# Substitutions in a minibinder designed against a Caloranaerobacter YbjQ family protein

The target is a YbjQ family protein from Caloranaerobacter.

Target sequence: MLICGECYKIKKKYHEVSEEELREKILNIREKMKKRFDEFIVVTVPKIEGKRIVKYYNMIVSELVIGTGIFSELGASVIDLIGTTGAYSDKLKEIKNKVMDDLIHKVVKLGANAIVGADAEYMKIGGNMILFSISGTPVLIEDDN

Starting binder sequence: SRARAREILRKIASADPEEAKSYTKDLLHLIIFAEDSDDIVDLITSIIKDPDSDSEEEEGAVYAVFYLENQ

The predicted pose of the binder on its target:
């Protein structure tokens, strides 16, 4: 999908529908994507109780490099946040959600509906930068019954 | 919040394709999880429909809605 010079054709598509129709389109996107996230199962263990694994996919990774300067309003480094609670938890949760959402989007494109063996890692990578990474094995699961 | 959403839209408009996808996922997170998500939906709608909208914000919004609609 290109951002390029086809923008006029895409803009025309959304300009031709009413404001109410466009709003409903965006609300439908929200509900569809929320349902995908709510139904998607990510576990750190190799099996999900009550489910059988029908297919395994190759391991997948999502990662984000974090400059400690993006926490400047809080005045703390990401390393200081490891093992702490409090004021930094909302920002860390946001970062974890971004990486997790990216991982799930990649896995959904494969046709999988769950991730097993998930593992999250923080790694200092020189200077004031942290790598945050979540890995796992995408699988297709079905109910046992 | 509206200010965060506007910033993301501008970033989408100026980003290369891979970054634009990443920023669009940031916007999706606001649309799904933000406490004021309904206001963000209304903002995106108004940015696309209002002829006086900032052109970068409109380009970002059009890209984001189109990308997400095809997911």
């Amino acid at each position: 999908m290109l951002i390029c010079g086809e923008c006029y054709k895409i803009k025309k598509k959304y300009h031709e529908v009413s404001e109410e129709e466009l709003r409903e389109k965006i609300l439908n996107i929200r509900e569809k994507m929320k349902k995908r996230f709510d139904e998607f199962i990510v576990v750190t263990v190799p099996k999900i109780e009550g489910k059988r694994i029908v297919k395994y996919y190759n391991m997948i990774v999502s990662e984000l490099v974090i400059g400690t300067g993006i926490f400047s309003e809080l005045g703390a480094s990401v390393i200081d946040l490891i093992g702490t609670t409090g004021a930094y938890s909302d920002k860390l949760k946001e970062i974890k959600n971004k990486v997790m959402d990216d991982l799930i989007h990649k896995v959904v494109k494969l046709g999988a509906n769950a991730i097993v063996g998930a593992d999250a890692e923080y790694m200092k990578i020189g200077g004031n930068m942290i790598l945050f990474s979540i890995s796992g094995t995408p699988v297709l699961i079905e109910d046992d019954n | 919040s509206r200010a965060r959403a506007r910033e993301i839209l501008r970033k989408i408009a100026s980003a290369d394709p891979e970054e634009a996808k990443s920023y669009t996922k940031d916007l999706l997170h606001l649309i799904i999880f933000a406490e004021d998500s309904d206001d963000i939906v209304d903002l995106i709608t108004s940015i696309i429909k209002d002829p006086d909208s900032d052109s970068e914000e409109e380009e970002g919004a059009v890209y984001a809605v189109f990308y997400l609609e095809n997911q």

All structures described here, and every gain, loss or lack of change in binding, are computed rather than measured.

## Step 1. Ala20→Gln and Glu58→Pro

Substituting Ala20→Gln in binder helix 2 and Glu58→Pro in helix 4 leaves predicted binding essentially unchanged. Ala20 rests against target Ile3, whereas Gln20 only grazes target Met1. Proline cannot reproduce the hydrogen bond from Glu58 to target His15, and binder Ile48 also loses its backbone hydrogen bond to that histidine. These contacts appear dispensable, and the starting design remains the template on which substitutions are made.

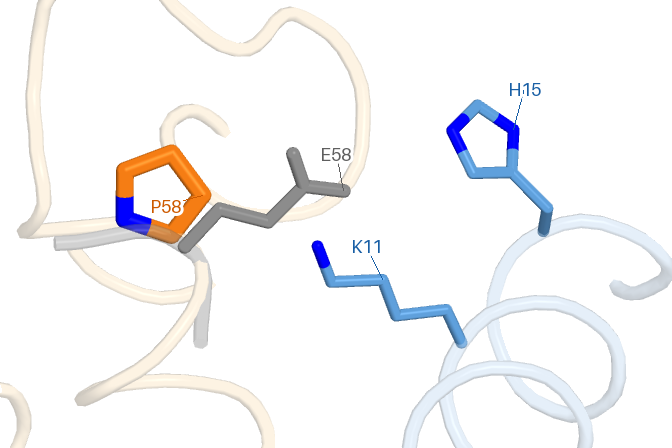
Glu58→Pro near target Lys11 and His15, with the old side chain in gray, the new one in orange and target residues in blue. These views use one predicted model apiece and draw its polar contacts as dashes; the text goes by what most predictions agree on, which may be fewer bonds.

## Step 2. Phe66→Tyr

Predicted binding is about the same after Phe66→Tyr in helix 4. Either ring lies against target Ile10 and Tyr14, and the backbone hydrogen bond to Tyr14 persists. The added hydroxyl finds no new partner, which may explain the neutral result. The template keeps Phe66.

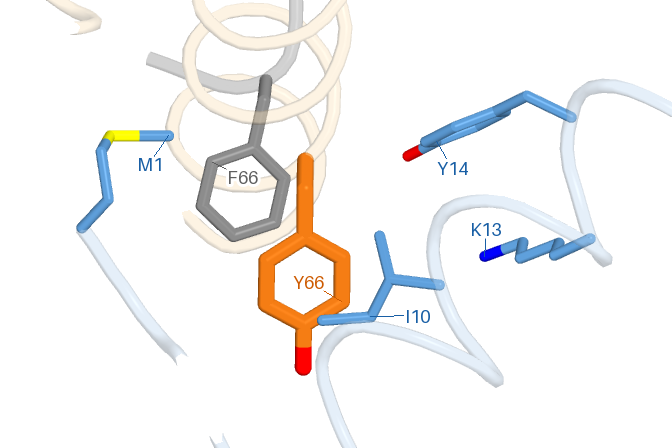
Phe66→Tyr with target Met1, Ile10, Lys13 and Tyr14.

## Step 3. Pro17→Lys and Asp26→Glu

The helix 2 substitutions Pro17→Lys and Asp26→Glu have no appreciable effect on predicted binding. Lys17 brushes target Met1, where proline has no stable contact. The longer Glu26 retains its negative charge, but the salt bridge to target Lys98 fades to a marginal contact. Binder Tyr63 meanwhile reaches target Leu2. Neither substitution is retained.

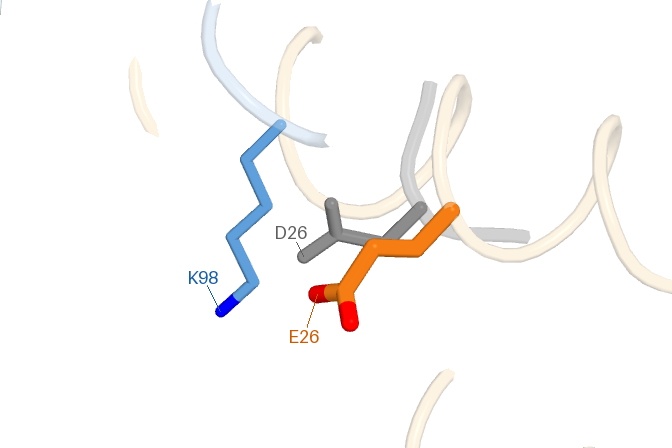
Asp26→Glu beside target Lys98.

## Step 4. Ile32→Asp, Asp38→Lys, Ile48→Glu and Glu69→Lys

With Ile32→Asp in helix 2, Asp38→Lys and Ile48→Glu in helix 3, and Glu69→Lys in helix 4, predicted binding is greatly reduced. The binder adopts a different pose. Position 32 leaves target Met33, Lys34 and Phe37 for Tyr14, and position 38 trades its salt bridge with target Arg30 for contact with His15. Position 48 moves from target His15 and Leu22 to Lys25, Asn28, Ile29 and Lys32. Lys69 has no stable partner, whereas Glu69 pairs with target Lys13 and Lys25.

Charging hydrophobic positions while reversing acids that face basic residues probably undermines the original pose, although the individual effects cannot be separated. The template stands.

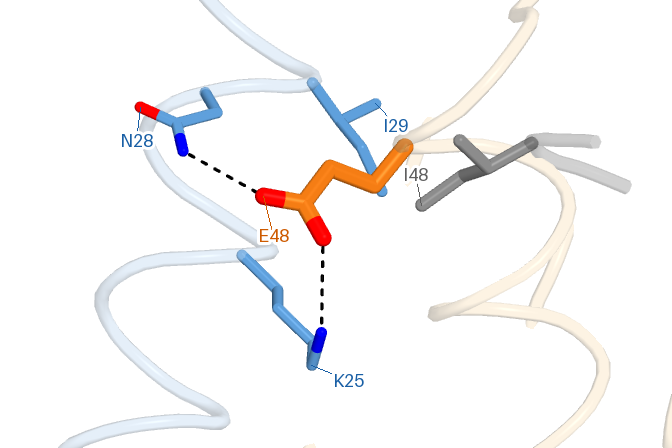
Ile48→Glu with target Lys25, Asn28 and Ile29, the old binder being superimposed on the new pose.

## Step 5. Ile31→Leu

Ile31→Leu in helix 2 leaves predicted binding effectively unchanged. Both isomers lean on target Arg30, whose long side chain offers a partly aliphatic surface, so the position of the branch seems to matter little. Binder Phe33 loses contact with target Phe37 at no evident net cost. Ile31 stays in the template.

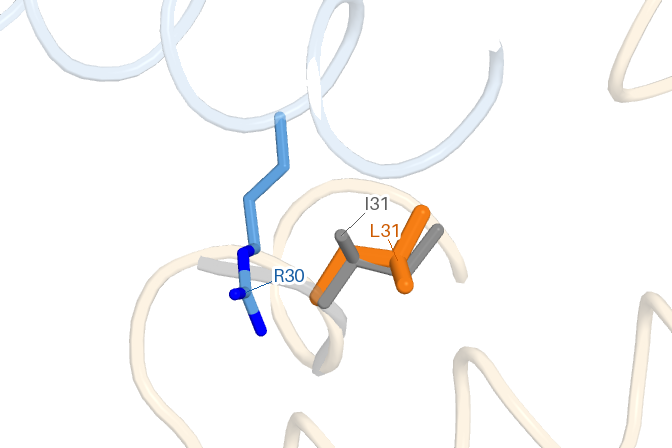
Ile31→Leu next to target Arg30.

## Step 6. Ala15→Arg and Val65→Ile

Little changes in predicted binding when the loop substitution Ala15→Arg is combined with Val65→Ile in helix 4. Arg15 replaces a faint contact with target Ile3 by a hydrogen bond between its backbone and that of target Met1. Ile65 meets target Tyr14 and Ile26 just as valine does. Binder Glu59 and Tyr63 gain contact with target Leu2, but these additions at the target's N-terminus appear to offer little. The pair is not adopted.

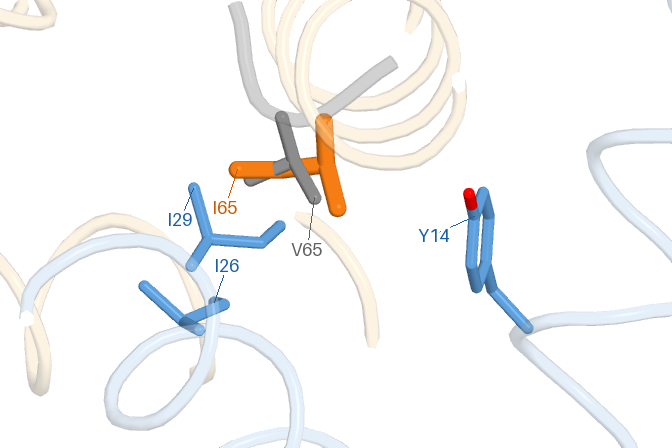
Val65→Ile among target Tyr14, Ile26 and Ile29.

## Step 7. Val65→Leu

After Val65→Leu, predicted binding is again much the same. Leucine preserves the contacts with target Tyr14 and Ile26 and adds a backbone hydrogen bond to Tyr14. Binder Glu69 settles against that tyrosine, while binder Lys49 loses its hydrogen bond to the Tyr14 backbone and Phe66 loses its side-chain contact. Elsewhere, binder His29 meets target Asp101, and binder Lys25 approaches the like-charged target Lys109. Gains and losses may cancel, and the template retains valine.

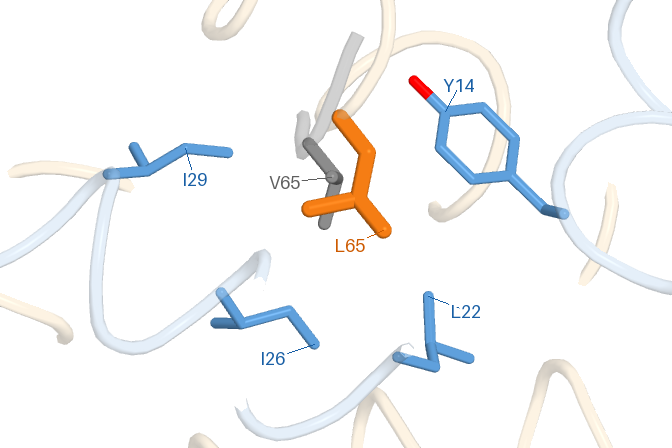
Val65→Leu with target Tyr14, Leu22, Ile26 and Ile29.

## Step 8. His29→Tyr

His29→Tyr in helix 2 improves predicted binding. Histidine makes only glancing contact with target Asp101, whereas tyrosine lies against target Phe37, Asp101, Asp102 and His105. The larger ring probably fills underused space, linking the hydrophobic surface at Phe37 to the helix that carries the other residues. This variant becomes the template.

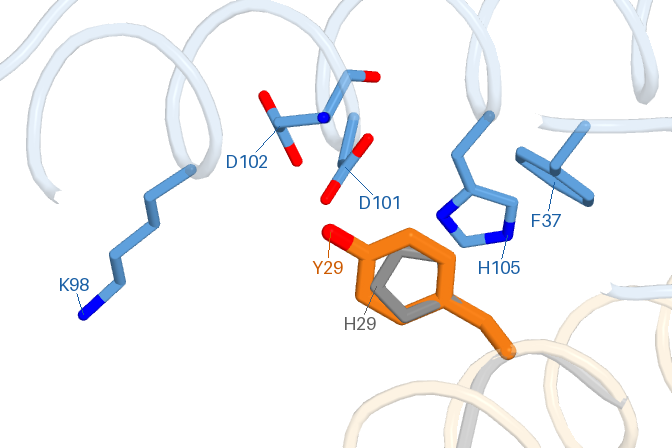
His29→Tyr with target Phe37, Lys98, Asp101, Asp102 and His105, the old binder being overlaid on the new pose.

## Step 9. Ser37→Asp and Val41→Ile

Predicted binding is reduced by Ser37→Asp together with Val41→Ile, both in helix 3. Ser37 hydrogen-bonds to target Arg30, but Asp37 hardly reaches it despite their opposite charges. Ile41 keeps valine's contacts with target Ile26 and Leu27 and extends to Arg30. The lost hydrogen bond or crowding of the arginine could be responsible. Both substitutions are discarded.

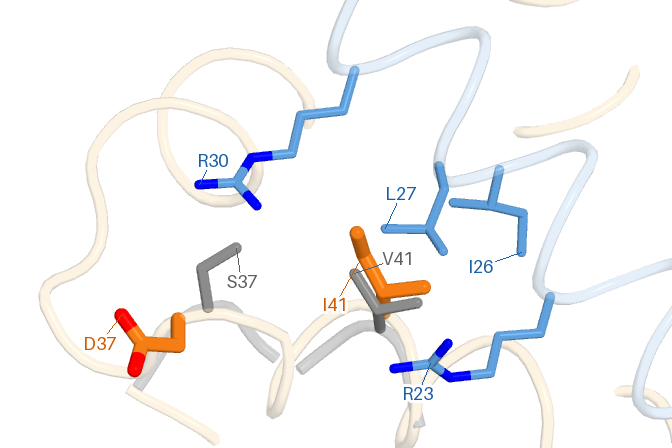
Val41→Ile and Ser37→Asp with target Arg23, Ile26, Leu27 and Arg30.

## Step 10. Asp16→Glu and Ser22→Ala

Combining Asp16→Glu in a loop with Ser22→Ala in helix 2 reduces predicted binding. The original residues only skim target Met1 and Lys109, respectively, and neither replacement has a stable contact. Such small losses hardly explain the result. An indirect effect may contribute, since binder Asp26 loses the hydrogen bond it makes to target His105 in this template. The pair is dropped.

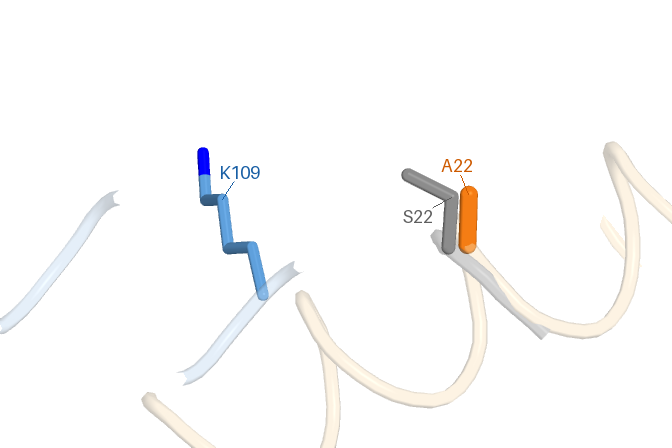
Ser22→Ala near target Lys109.

## Step 11. Ser22→Thr, Leu28→Val, Tyr29→Phe and Ile31→Met

Ser22→Thr, Leu28→Val, Tyr29→Phe and Ile31→Met, all in helix 2, leave predicted binding about the same. Thr22 still grazes target Lys109, Val28 still meets Met33, and Met31 still lies along Arg30. Phe29 keeps all of tyrosine's partners, suggesting that the ring matters more than the hydroxyl. Binder Val41 gains contact with target Arg30, while binder Gln71 parts from Met33. The template is not altered.

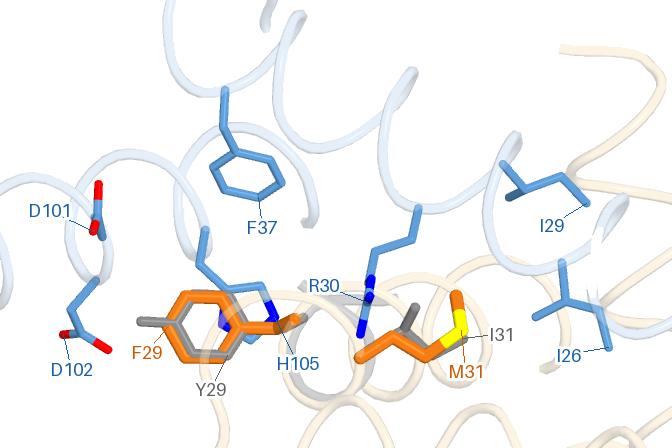
Tyr29→Phe and Ile31→Met with target Ile26, Ile29, Arg30, Phe37, Asp101, Asp102 and His105.

## Step 12. Asp26→Ile and Glu59→Met

With Asp26→Ile in helix 2 and Glu59→Met in helix 4, predicted binding is reduced. In the template, Asp26 hydrogen-bonds to target His105 and forms a salt bridge with Lys109, while Glu59 touches target Met1. Neither hydrophobic replacement engages the target steadily. Binder Lys25 also loses contact with Lys109, although Pro17 picks up Met1. Removing an acid from a basic patch is a plausible cause, but is not tested alone. Neither change is kept.

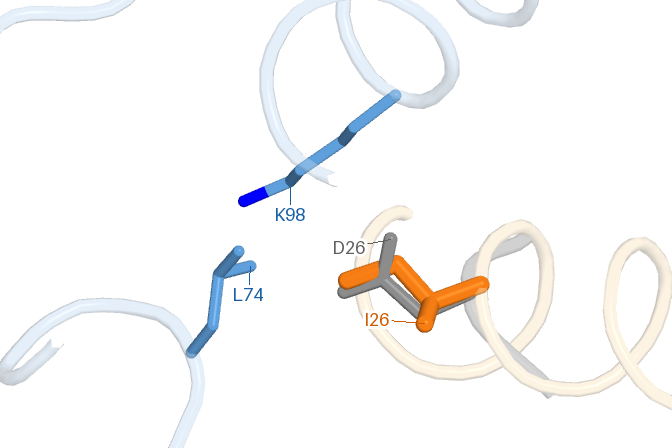
Asp26→Ile with target Leu74 and Lys98, the old binder being superimposed on the new pose.

## Step 13. Ile32→Asp

On its own, Ile32→Asp reduces predicted binding. Isoleucine sits against target Met33, Lys34 and Phe37; aspartate stays near Met33 and Lys34 but loses Phe37 and forms no salt bridge with the lysine. A short, charged side chain seems poorly suited to this largely nonpolar surface, and may also contribute to the outcome of step 4. The template keeps Ile32.

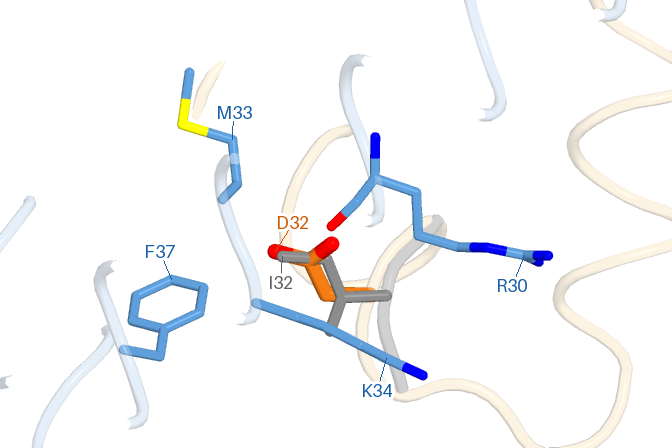
Ile32→Asp with target Arg30, Met33, Lys34 and Phe37.

## Step 14. Glu58→Gln and Val65→Trp

Glu58→Gln and Val65→Trp in helix 4 make no clear difference to predicted binding. Gln58 gives up the hydrogen bond to target His15 and merely brushes Lys11. Trp65 reaches target Ile29 as well as Tyr14 and Ile26. Binder Ile48 and Glu69 gain contacts with target Tyr14 and Ile29, respectively, but binder Ile44 loses Ile26 and Phe66 loses Tyr14. The extra bulk appears mainly to redistribute contacts, and the pair is not adopted.

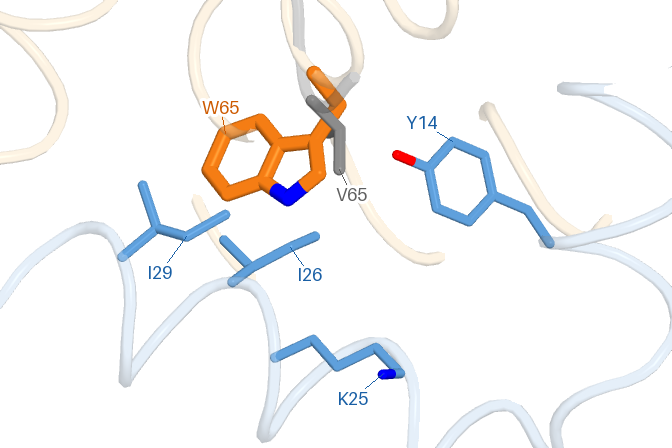
Val65→Trp with target Tyr14, Lys25, Ile26 and Ile29.

## Step 15. Glu69→Tyr

Predicted binding is reduced after Glu69→Tyr in helix 4. Glutamate forms salt bridges with target Lys13 and Lys25 and a hydrogen bond with Tyr14. Tyrosine replaces these with packing against target Lys25 and Ile29, while binder Tyr29 and Phe33 gain contact with target Val108. The new contacts apparently do not compensate. This result and the lysine variant in step 4 are both consistent with a preference for negative charge here. Glu69 is retained.

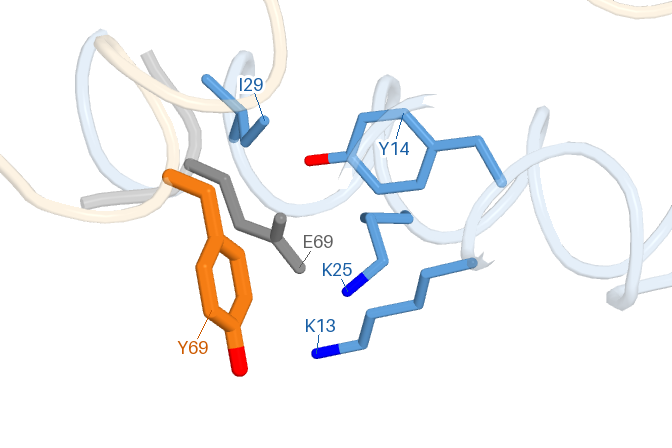
Glu69→Tyr with target Lys13, Tyr14, Lys25 and Ile29.

## Step 16. Phe33→Arg and Val62→Trp

Phe33→Arg in helix 2 and Val62→Trp in helix 4 together improve predicted binding. Phe33 lies against target Lys34, Phe37 and Asp101, whereas Arg33 forms salt bridges with target Asp38 and Asp101. Trp62 keeps valine's contacts with target Ile10 and Lys11 and exchanges Tyr14 for Cys7. Binder Ile32 gains contact with target Arg30, and binder Ile48 loses its backbone hydrogen bond to His15. Better charge pairing, the broader ring or both may underlie the gain. This variant becomes the template.

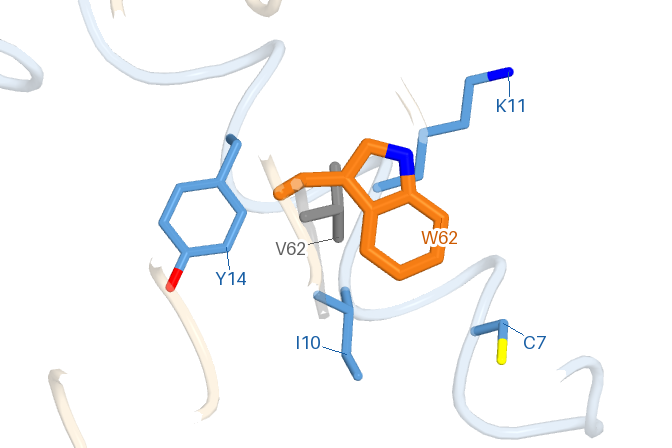
Val62→Trp with target Cys7, Ile10, Lys11 and Tyr14.

## Step 17. Leu28→Ala, Ile31→Leu, Phe66→His and Gln71→Asp

With Leu28→Ala and Ile31→Leu in helix 2, Phe66→His in helix 4 and Gln71→Asp at the C-terminus, predicted binding is improved. Ala28 largely withdraws from target Met33, while Leu31 and His66 preserve their predecessors' contacts. Asp71 gives up contacts with target Lys32 and Met33, but keeps the backbone hydrogen bond to Arg36 and adds a salt bridge with it.

Binder Leu68 gains a backbone hydrogen bond to target Lys32, and binder Ile32 loses contact with Arg30. Binder Arg33 reaches target Phe37, though it also nears the like-charged Lys34. The new salt bridge is a plausible source of the gain, but no variant isolates it. All four substitutions are carried forward.

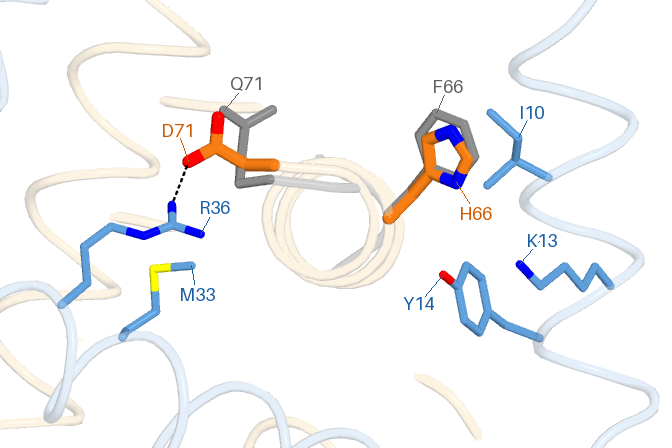
Phe66→His and Gln71→Asp with target Ile10, Lys13, Tyr14, Met33 and Arg36.

## Resulting design and target preferences

The step 17 variant is the best design overall, with a confidently modelled interface and predicted binding greatly improved over the start. It carries Leu28→Ala, His29→Tyr, Ile31→Leu, Phe33→Arg, Val62→Trp, Phe66→His and Gln71→Asp.

Final binder sequence: SRARAREILRKIASADPEEAKSYTKDLAYLLIRAEDSDDIVDLITSIIKDPDSDSEEEEGAWYAVHYLEND

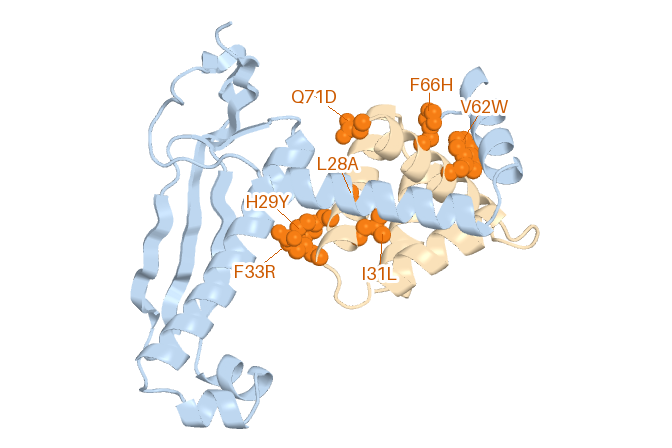
The final complex, with the target in pale blue, the binder in pale orange and side chains that differ from the start as orange spheres.

The predictions favor hydrophobic coverage of target Phe37, with tyrosine or phenylalanine at binder position 29 and isoleucine at 32. Binder Val41, Ile44, Thr45, Ile48 and Val65 cover the surface around target Leu22, Ile26 and Leu27. Positions 31 and 65 accept several hydrophobic side chains, and position 66 accepts different aromatic rings against target Ile10 and Tyr14.

Around these contacts, the models favor complementary polar groups. Binder Glu69 faces target Lys13 and Lys25, binder Asp26 faces His105 and Lys109, binder Ser37 and Asp38 engage Arg30, and binder Asp42 pairs with Arg23. Binder Arg33, opposite target Asp38 and Asp101, is favored jointly with Trp62, and binder Asp71, opposite target Arg36, as part of a larger set.

The clearest changes to avoid are aspartate at binder position 32 and loss of the acid at 69. Combined substitutions also argue against reversing the charge at 38, charging 48, or disturbing the polar contacts of 26 and 37. Extra bulk at 65 and added contacts with the target's N-terminus bring no evident predicted benefit.